# Swaps in a minibinder against a helix-turn-helix protein

The target was a DNA-binding helix-turn-helix protein from Bacillota.

Target sequence: MININKLKKEIALNNLSIEELSEKIGIDKSTFYRRLESNGKKFTIEEVIKIANVLNLDRKKVDSIFFDITVA

Starting binder sequence: GSDYTWAELERWLSPDASAEDSERGKDALGYLIELLKKNAGSYSKKELKSLLKAAKEYKKLAKKRLKKAKKREAKEAKKAQ

This is the structural model for those sequences.
């Protein structure tokens, strides 16, 4: 499951709105909001990797937000 | 399907994933890597390098999970005999 609170924190730390992030990853904002409403279950793999790139997230942060299991 | 979800990948990369699921994770990430390369013109060089690095790291994890799952399933098959 996605840690939505951590995702929102990273967006804010990058001085972006959800609308701006959506634009940068190539989906409209209504789609992004629907992703959040489903607890991120419907984010595609490509969308997550693009989010990580826009927010400059290292792998540890990506795992803590999008991969709610310990990755050995 | 070309629209694999992160939730599916999370399942496929779990430590307990079956060999079949781990292979699905490996294949999905392989497909994403090829898609990124096919659409390379949509990205800056730095951006493309970062995206490929991330996808390849998860593919390596999927390969590790697949190897472990195959070993686990061989053990379970022997116990069922």
């Amino acid at each position: 499951m996605i840690n939505i609170n951590k995702l929102k924190k990273e967006i804010a730390l990058n001085n972006l709105s959800i609308e701006e992030l959506s634009e940068k990853i190539g989906i409209d904002k209504s789609t992004f909001y629907r992703r959040l409403e489903s607890n991120g279950k419907k984010f595609t793999i490509e969308e997550v990797i693009k989010i990580a790139n826009v927010l400059n997230l290292d792998r540890k942060k990506v795992d803590s937000i999008f991969f709610d299991i310990t990755v050995a | 399907g070309s629209d694999y979800t992160w939730a599916e990948l999370e399942r496929w990369l779990s430590p307990d994933a079956s060999a079949e699921d781990s292979e699905r994770g490996k294949d999905a990430l392989g497909y994403l890597i090829e898609l990124l390369k096919k659409n390379a013109g949509s990205y800056s060089k730095k951006e493309l390098k970062s995206l490929l690095k991330a996808a390849k790291e998860y593919k390596k994890l999927a390969k590790k999970r697949l190897k472990k799952a195959k070993k686990r399933e061989a053990k379970e098959a022997k116990k069922a005999q």

Every structure and every effect on binding described here was inferred by computation, and none was measured.

## The first helix and its neighbors at the interface

The first mutant swapped binder alanine 7 to glycine. Ala7, in helix 1, rested against target Lys41. Predicted affinity was essentially unchanged, so the starting design remained the current lead. Gly7 made a backbone hydrogen bond with Lys41, and the binder shifted, gaining packing on target Met1 and Ile2 while losing some on target Glu46, Asn53 and Phe67. Gains and losses may have cancelled.

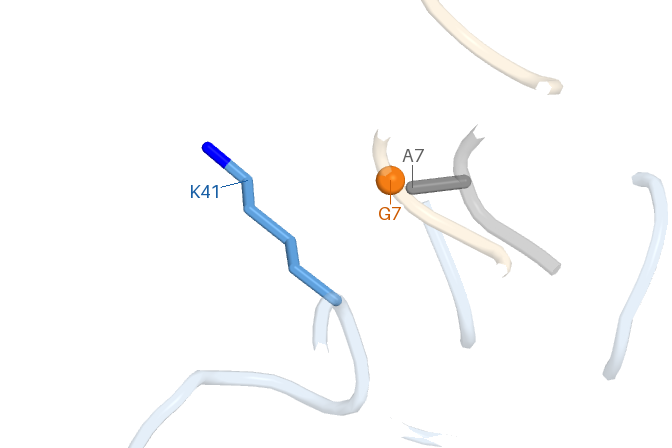
Alanine 7 to glycine beside target Lys41, with the old side chain in gray, the new residue in orange and the target in blue. In every panel, a dashed line is a polar contact in that particular model; only those that persist from model to model count as bonds in the text.

Three binder swaps came together: tryptophan 6 to histidine, glutamate 57 to aspartate and tyrosine 58 to histidine. Trp6 lay against target Ile45, Val48, Phe66 and Phe67. In helix 3, Glu57 grazed target Arg59 and Tyr58 hydrogen-bonded to target Asp63. Predicted affinity fell sharply. No reliable bound structure emerged, leaving the new contacts unknown. A smaller, more polar histidine plausibly suited the hydrophobic surroundings of Trp6 poorly, but that swap was not isolated.

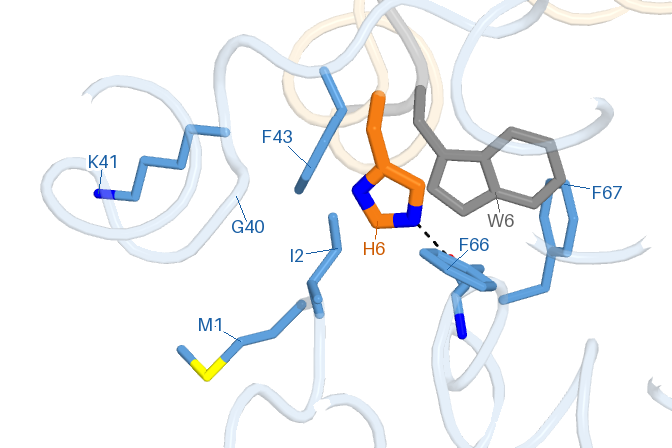
Tryptophan 6 to histidine, with target residues including Ile2, Phe43, Phe66 and Phe67.

Aspartate 3 to asparagine altered a residue in the binder's opening loop that had no lasting contact with the target. The swap was computed to be neutral and was not kept. Asn3 only brushed target Thr44, suggesting that the charge here mattered little.

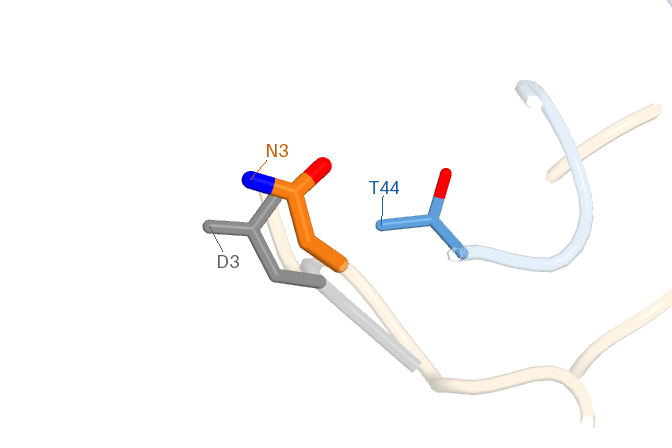
Aspartate 3 to asparagine near target Thr44.

## Helix 3 and the contacts around target Lys41

The next mutant combined serine 2 to proline, glutamate 47 to threonine and tyrosine 58 to tryptophan. Binder Ser2 had no stable partner, while in helix 3 Glu47 skimmed target Asn53 and Tyr58 bonded to target Asp63. Predicted affinity rose, and this became the current lead.

Pro2 stayed free of the target, Thr47 settled against target Ala52 and Asn53, and Trp58 met target Phe67. The binder also shifted, bringing helix 1 against target Met1 and Ile2 and giving Ala7 a backbone bond with target Lys41. A compact threonine and a broad aromatic ring may both have improved the fit, though their shares could not be separated.

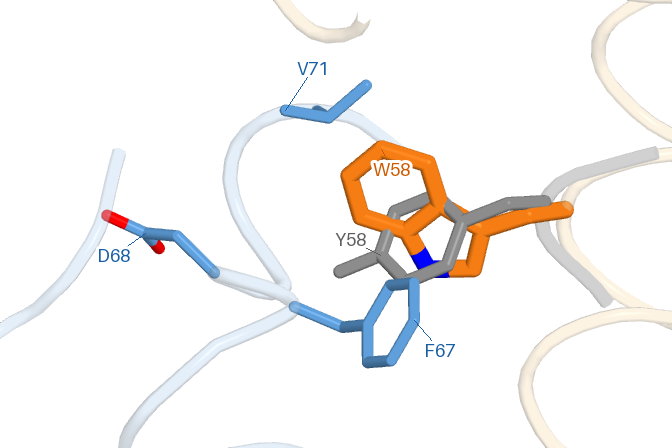
Tyrosine 58 to tryptophan near target Phe67, Asp68 and Val71, with the old binder superimposed on the new pose.

Serine 44 to leucine, threonine 47 to histidine and serine 50 to aspartate followed. Binder Ser44, in the loop before helix 3, hydrogen-bonded to target Asn53 and Asn56. Thr47 touched target Ala52 and Asn53, and Ser50 lay against target Asp58 and Arg59, bonding to the latter's backbone. The set was computed to be unfavorable. Leu44 lost hold of the target, His47 moved to target residues 56 to 58, and Asp50 scarcely reached Arg59. Small hydroxyl side chains probably suited this polar stretch better.

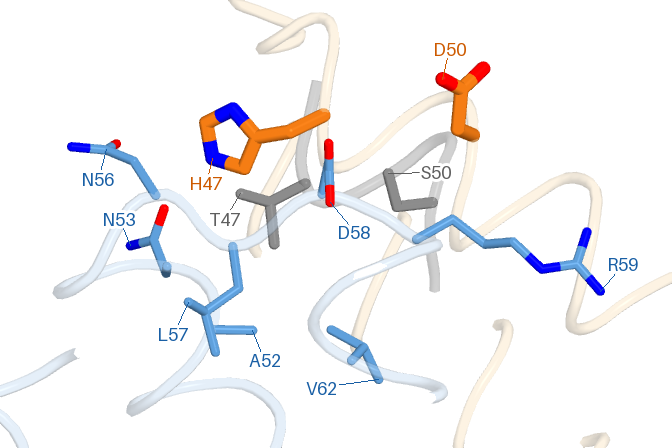
Threonine 47 to histidine and serine 50 to aspartate, with target residues including Ala52, Asn53, Asn56, Asp58 and Arg59.

Alanine 7 to glycine was then tried on the current lead, where Ala7 both touched target Lys41 and shared a backbone bond with it. The swap was computed to be favorable and was carried forward. Gly7 kept that bond, binder Trp6 gained its own to Lys41, Tyr31 reached target Ile45, and Ser50 bonded to the backbone of target Leu57. Removing the methyl group may have let the backbones approach more closely. Since the same swap had been neutral earlier, its value apparently depended on the rest of the binder.

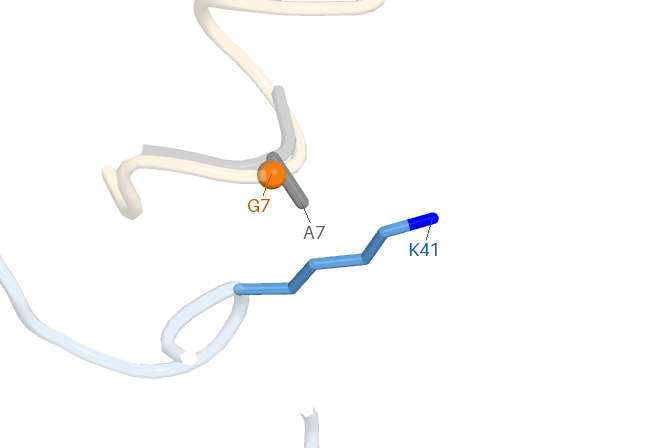
Alanine 7 to glycine next to target Lys41.

Another mutant carried tryptophan 6 to phenylalanine, glutamate 10 to methionine, tyrosine 31 to valine and threonine 47 to phenylalanine. Binder Trp6 sat among the target's hydrophobic residues and bonded to the backbone of target Phe66, while Glu10 bonded to that of target Met1. Tyr31, in helix 2, touched target Ile45, and Thr47 touched target Ala52 and Asn53. Predicted affinity fell steeply, and the binder could not be placed with confidence. Lost side-chain hydrogen bonds and added bulk at position 47 were possible causes.

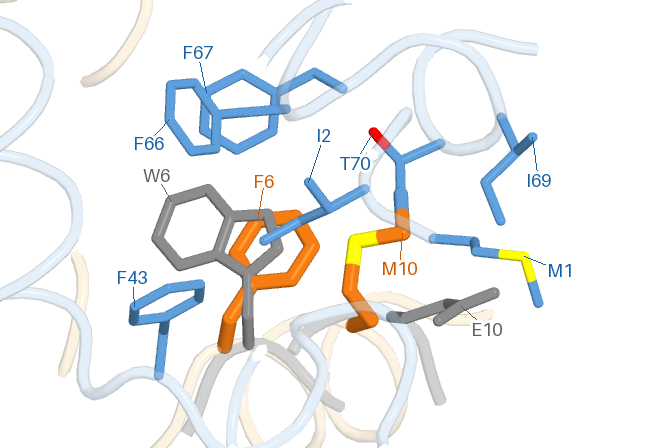
Tryptophan 6 to phenylalanine and glutamate 10 to methionine, with target residues including Met1, Ile2, Phe66 and Phe67.

Alanine 54 to tyrosine enlarged a helix 3 residue that leaned on target Arg59. Predicted affinity fell. Tyr54 hydrogen-bonded to Arg59 and reached target Asp63 and Phe67, but binder Tyr31 left target Ile45, and the bond to target Leu57 passed from Ser50 to Thr47. The large ring may have gained local contacts at the cost of the overall seating.

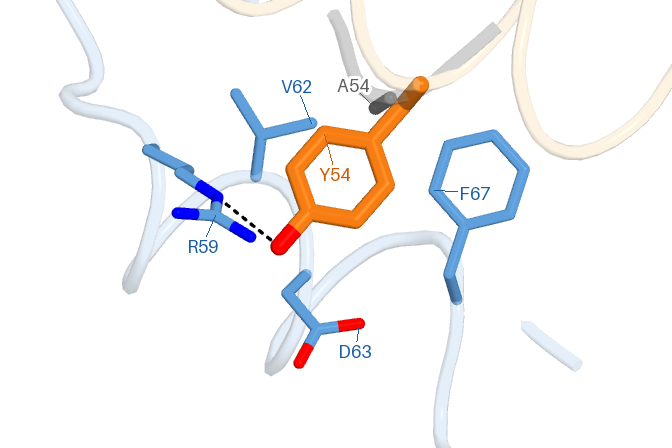
Alanine 54 to tyrosine among target Arg59, Val62, Asp63 and Phe67.

## The binder's loops and the start of helix 3

Tyrosine 4 to arginine was combined with tryptophan 12 to alanine, aspartate 27 to glutamate and serine 42 to aspartate. Binder Tyr4, in the opening loop, lay on target Ile45 and shared a backbone bond with it. Trp12 and Asp27 had no persistent target contacts, and Ser42 grazed target Asn53. This combination was computed to be favorable and became the current lead.

The new residues behaved much like the old ones, so their contacts did not explain the gain. Elsewhere, binder Ala55 reached target Phe67 and Thr47 took over the bond to target Leu57, while Trp6 lost its bond to target Lys41.

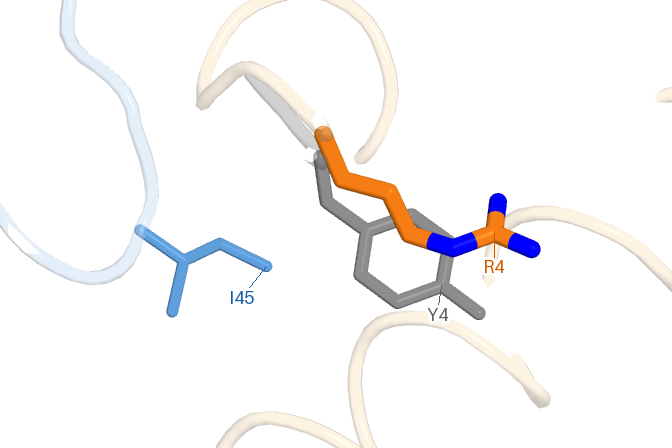
Tyrosine 4 to arginine beside target Ile45.

Lysine 46 to serine shortened a side chain early in helix 3 that lay along target Asn56 and Asp58. The swap was computed to be strongly unfavorable. Ser46 made no lasting contact, and binder Thr5, Thr47 and Ala55 lost their respective links to target Lys41, Leu57 and Phe67. Lysine's reach, and perhaps its positive charge near Asp58, seemed to help seat the binder.

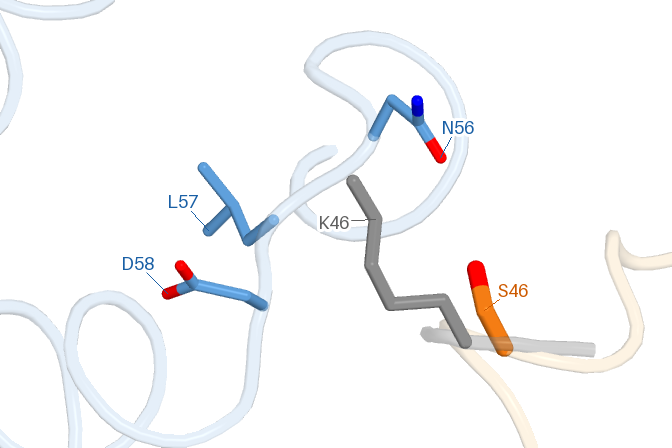
Lysine 46 to serine near target Asn56, Leu57 and Asp58.

In the loop between helices 2 and 3, tyrosine 43 to tryptophan replaced a ring resting on target Ile49 and Asn53. A large fall in predicted affinity followed. Trp43 kept both partners, but binder Thr47 came off Asn53, Ala55 came off target Phe67, and Thr5 lost its bond to target Lys41. The wider ring may have displaced its neighbors, although its own contacts gave no explanation.

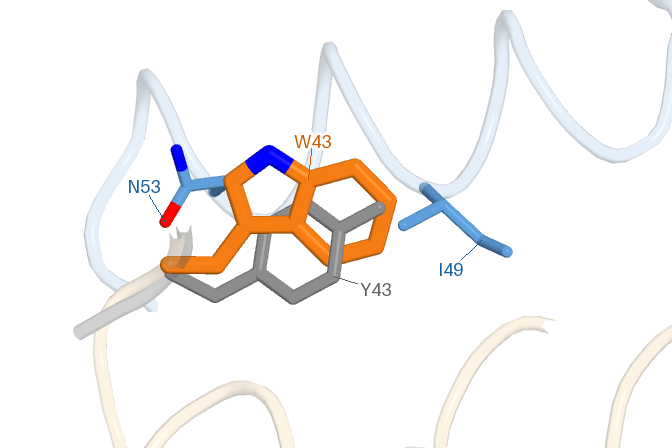
Tyrosine 43 to tryptophan against target Ile49 and Asn53.

The next swaps were arginine 4 to leucine, glutamate 10 to glutamine, threonine 47 to glutamate and tryptophan 58 to phenylalanine. Binder Arg4 lay on target Ile45, and Glu10 bonded to the backbones of target Met1 and Ile2. Thr47 engaged target Ala52, Asn53 and Leu57, and Trp58 covered target Phe67 and Ile69. Together they were computed to be highly unfavorable.

Leu4 kept only its backbone bond, Gln10 traded Ile2 for target Phe66, Glu47 made just glancing contact, and Phe58 lost Ile69. Binder Ser44 also lost its bonds to target Asn53 and Asn56. The cost may have been spread over several sites.

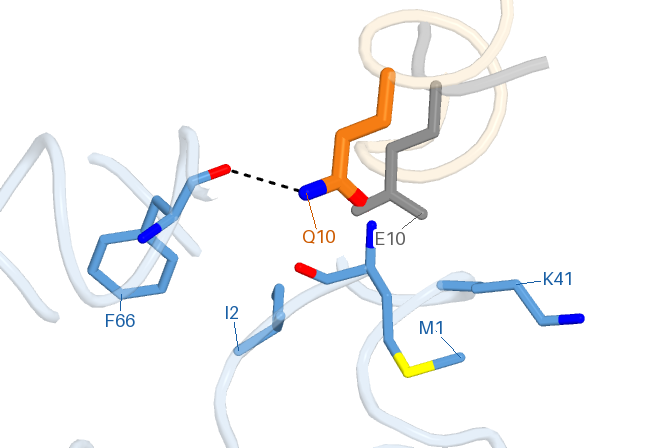
Glutamate 10 to glutamine with target Met1, Ile2, Lys41 and Phe66.

## Helices 2 and 3 along target Ile49 to Phe67

One mutant joined leucine 36 to alanine, aspartate 42 to glutamate, lysine 53 to glutamate and glutamate 57 to leucine. Binder Leu36 pressed on target Ile49, and Glu57 formed a salt bridge with target Arg59. Asp42 and Lys53 only brushed target Asn53 and Arg59, respectively. Predicted affinity fell a long way. Ala36 hardly reached Ile49, Glu42 and Leu57 had no stable partners, and Glu53 remained marginal. Thinner hydrophobic packing and the missing salt bridge were likely contributors, though neither was tested alone.

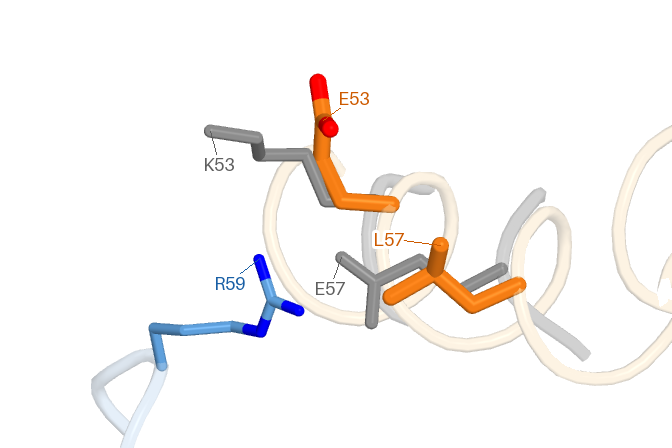
Lysine 53 to glutamate and glutamate 57 to leucine around target Arg59.

Glutamate 10 to lysine came with leucine 35 to lysine, tyrosine 43 to phenylalanine and alanine 54 to leucine. Binder Glu10 held the target's amino-terminal backbone, Leu35 touched target Glu46 and Ile49, Tyr43 touched target Ile49 and Asn53, and Ala54 met target Phe67. The mutant was computed to be very unfavorable.

The binder shifted, with Lys10 losing the bond to target Ile2 and Leu54 moving to target Val62. Lys35 formed a salt bridge with Glu46, but both it and Phe43 left Ile49. The new charge pair apparently could not make up for the lost contacts.

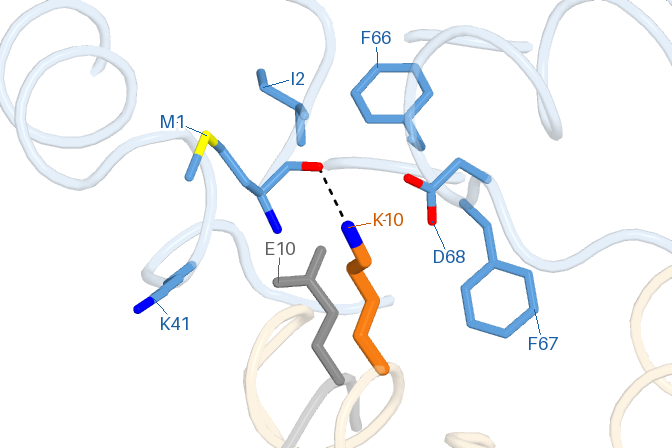
Glutamate 10 to lysine, with target residues including Met1, Ile2, Phe67 and Asp68.

Alanine 54 to lysine, on its own, replaced the methyl group that touched target Phe67. The swap was computed to be unfavorable. Lys54 lay against target Asp63 and Phe67 without forming a salt bridge, while binder Ala55 lost Phe67 and Glu57 lost its bridge to target Arg59. As with tyrosine, a larger residue here seemed to disturb other contacts.

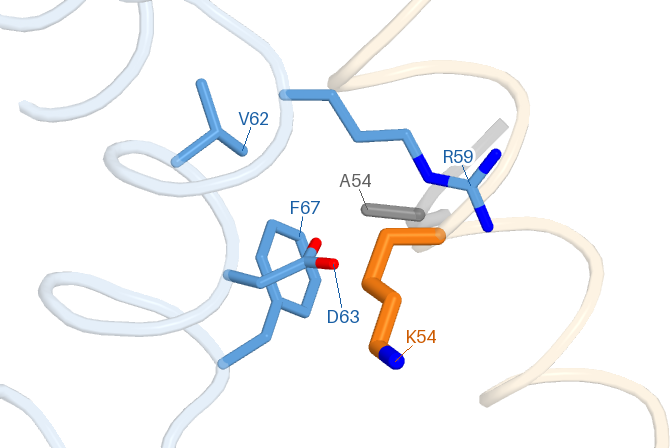
Alanine 54 to lysine among target Arg59, Val62, Asp63 and Phe67.

Threonine 47 to arginine changed the binder residue that nestled against target Ala52 and Asn53 and bonded to the backbone of target Leu57. Predicted affinity fell markedly. Arg47 kept that bond and added one to target Asn56, but left Ala52. In helix 2, Tyr31 lost its packing on target Ile45 and Leu35 on target Ile49. The site probably needed a compact residue, consistent with the mutants that had carried histidine, phenylalanine or glutamate there.

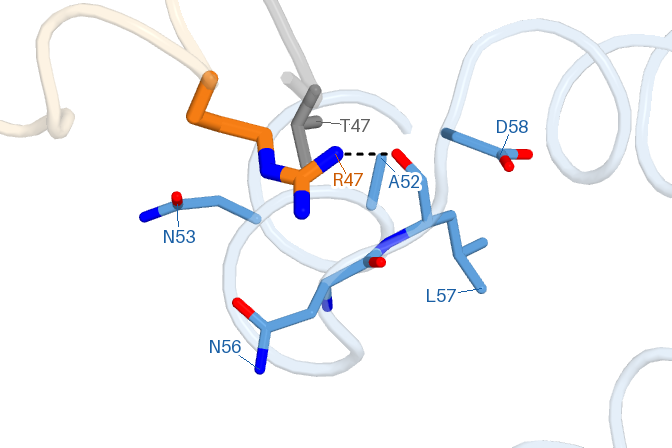
Threonine 47 to arginine with target Ala52, Asn53, Asn56, Leu57 and Asp58.

Tryptophan 6 to phenylalanine was combined with leucine 32 to methionine, alanine 54 to threonine and tryptophan 58 to phenylalanine. Binder Trp6 touched target Ile2, Ile45, Val48, Phe66 and Phe67, and Leu32 lay on target Ile45 and Ile49. Ala54 and Trp58 shared target Phe67, with Trp58 also reaching target Ile69. Predicted affinity fell.

Phe6 retained most of the packing but lost Ile45 and, lacking a ring NH, the hydrogen bond to Phe66. Met32 added Phe67, Thr54 bonded to target Arg59 and Asp63, and Phe58 kept its partners. These additions may have been outweighed by the losses at position 6 and others at binder Thr47, Ser50 and Ala55.

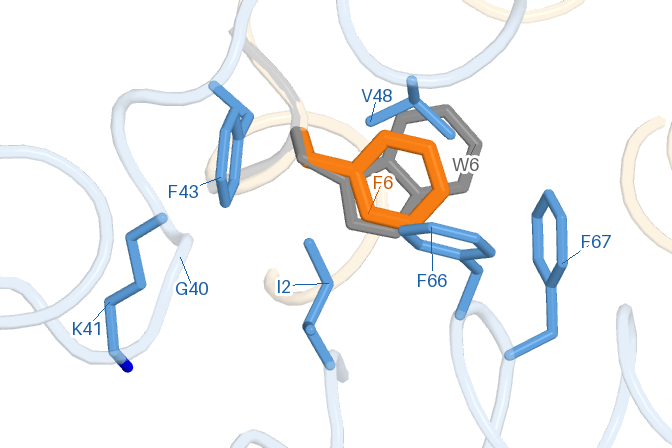
Tryptophan 6 to phenylalanine, with target residues including Ile2, Phe43, Val48, Phe66 and Phe67.

## The whole interface

The best design was the lead that introduced Arg4. It also carried Pro2, Gly7, Ala12, Glu27, Asp42, Thr47 and Trp58. Its predicted affinity was far above that of the start, and its interface was modelled with confidence.

Final binder sequence: GPDRTWGELERALSPDASAEDSERGKEALGYLIELLKKNAGDYSKKTLKSLLKAAKEWKKLAKKRLKKAKKREAKEAKKAQ

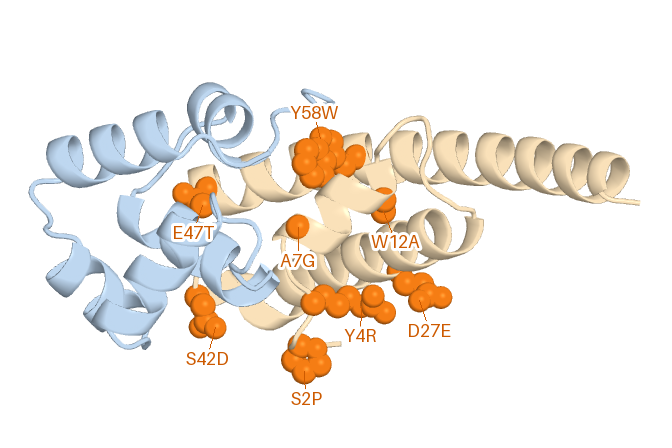
The whole final complex, with the target in pale blue, the binder in pale orange and side chains that differ from the start as orange spheres.

The predictions favored a binder that covered the target's hydrophobic surface around Ile45, Ile49 and Phe67 and hydrogen-bonded along its edges. Binder Trp6 did both, and every mutant lacking it fared worse, though always alongside other swaps. Nearby, binder residues 4, 6 and 7 paired with the target backbone, glycine was preferred at 7 once Pro2, Thr47 and Trp58 were present, and Glu10 held the target's amino terminus. Tyr31, leucines 32, 35 and 36, and Tyr43 supplied the nonpolar cover for target Ile45 and Ile49.

In and just before helix 3, the predictions favored small hydroxyl residues at 44, 47 and 50, a long lysine at 46, alanine at 54, glutamate at 57 facing target Arg59, and tryptophan at 58 on target Phe67. Single swaps gave the clearest things to avoid: shortening Lys46 to serine, or enlarging Tyr43, Thr47 or Ala54. An added hydrogen bond or salt bridge often failed to raise predicted affinity when existing packing was lost with it.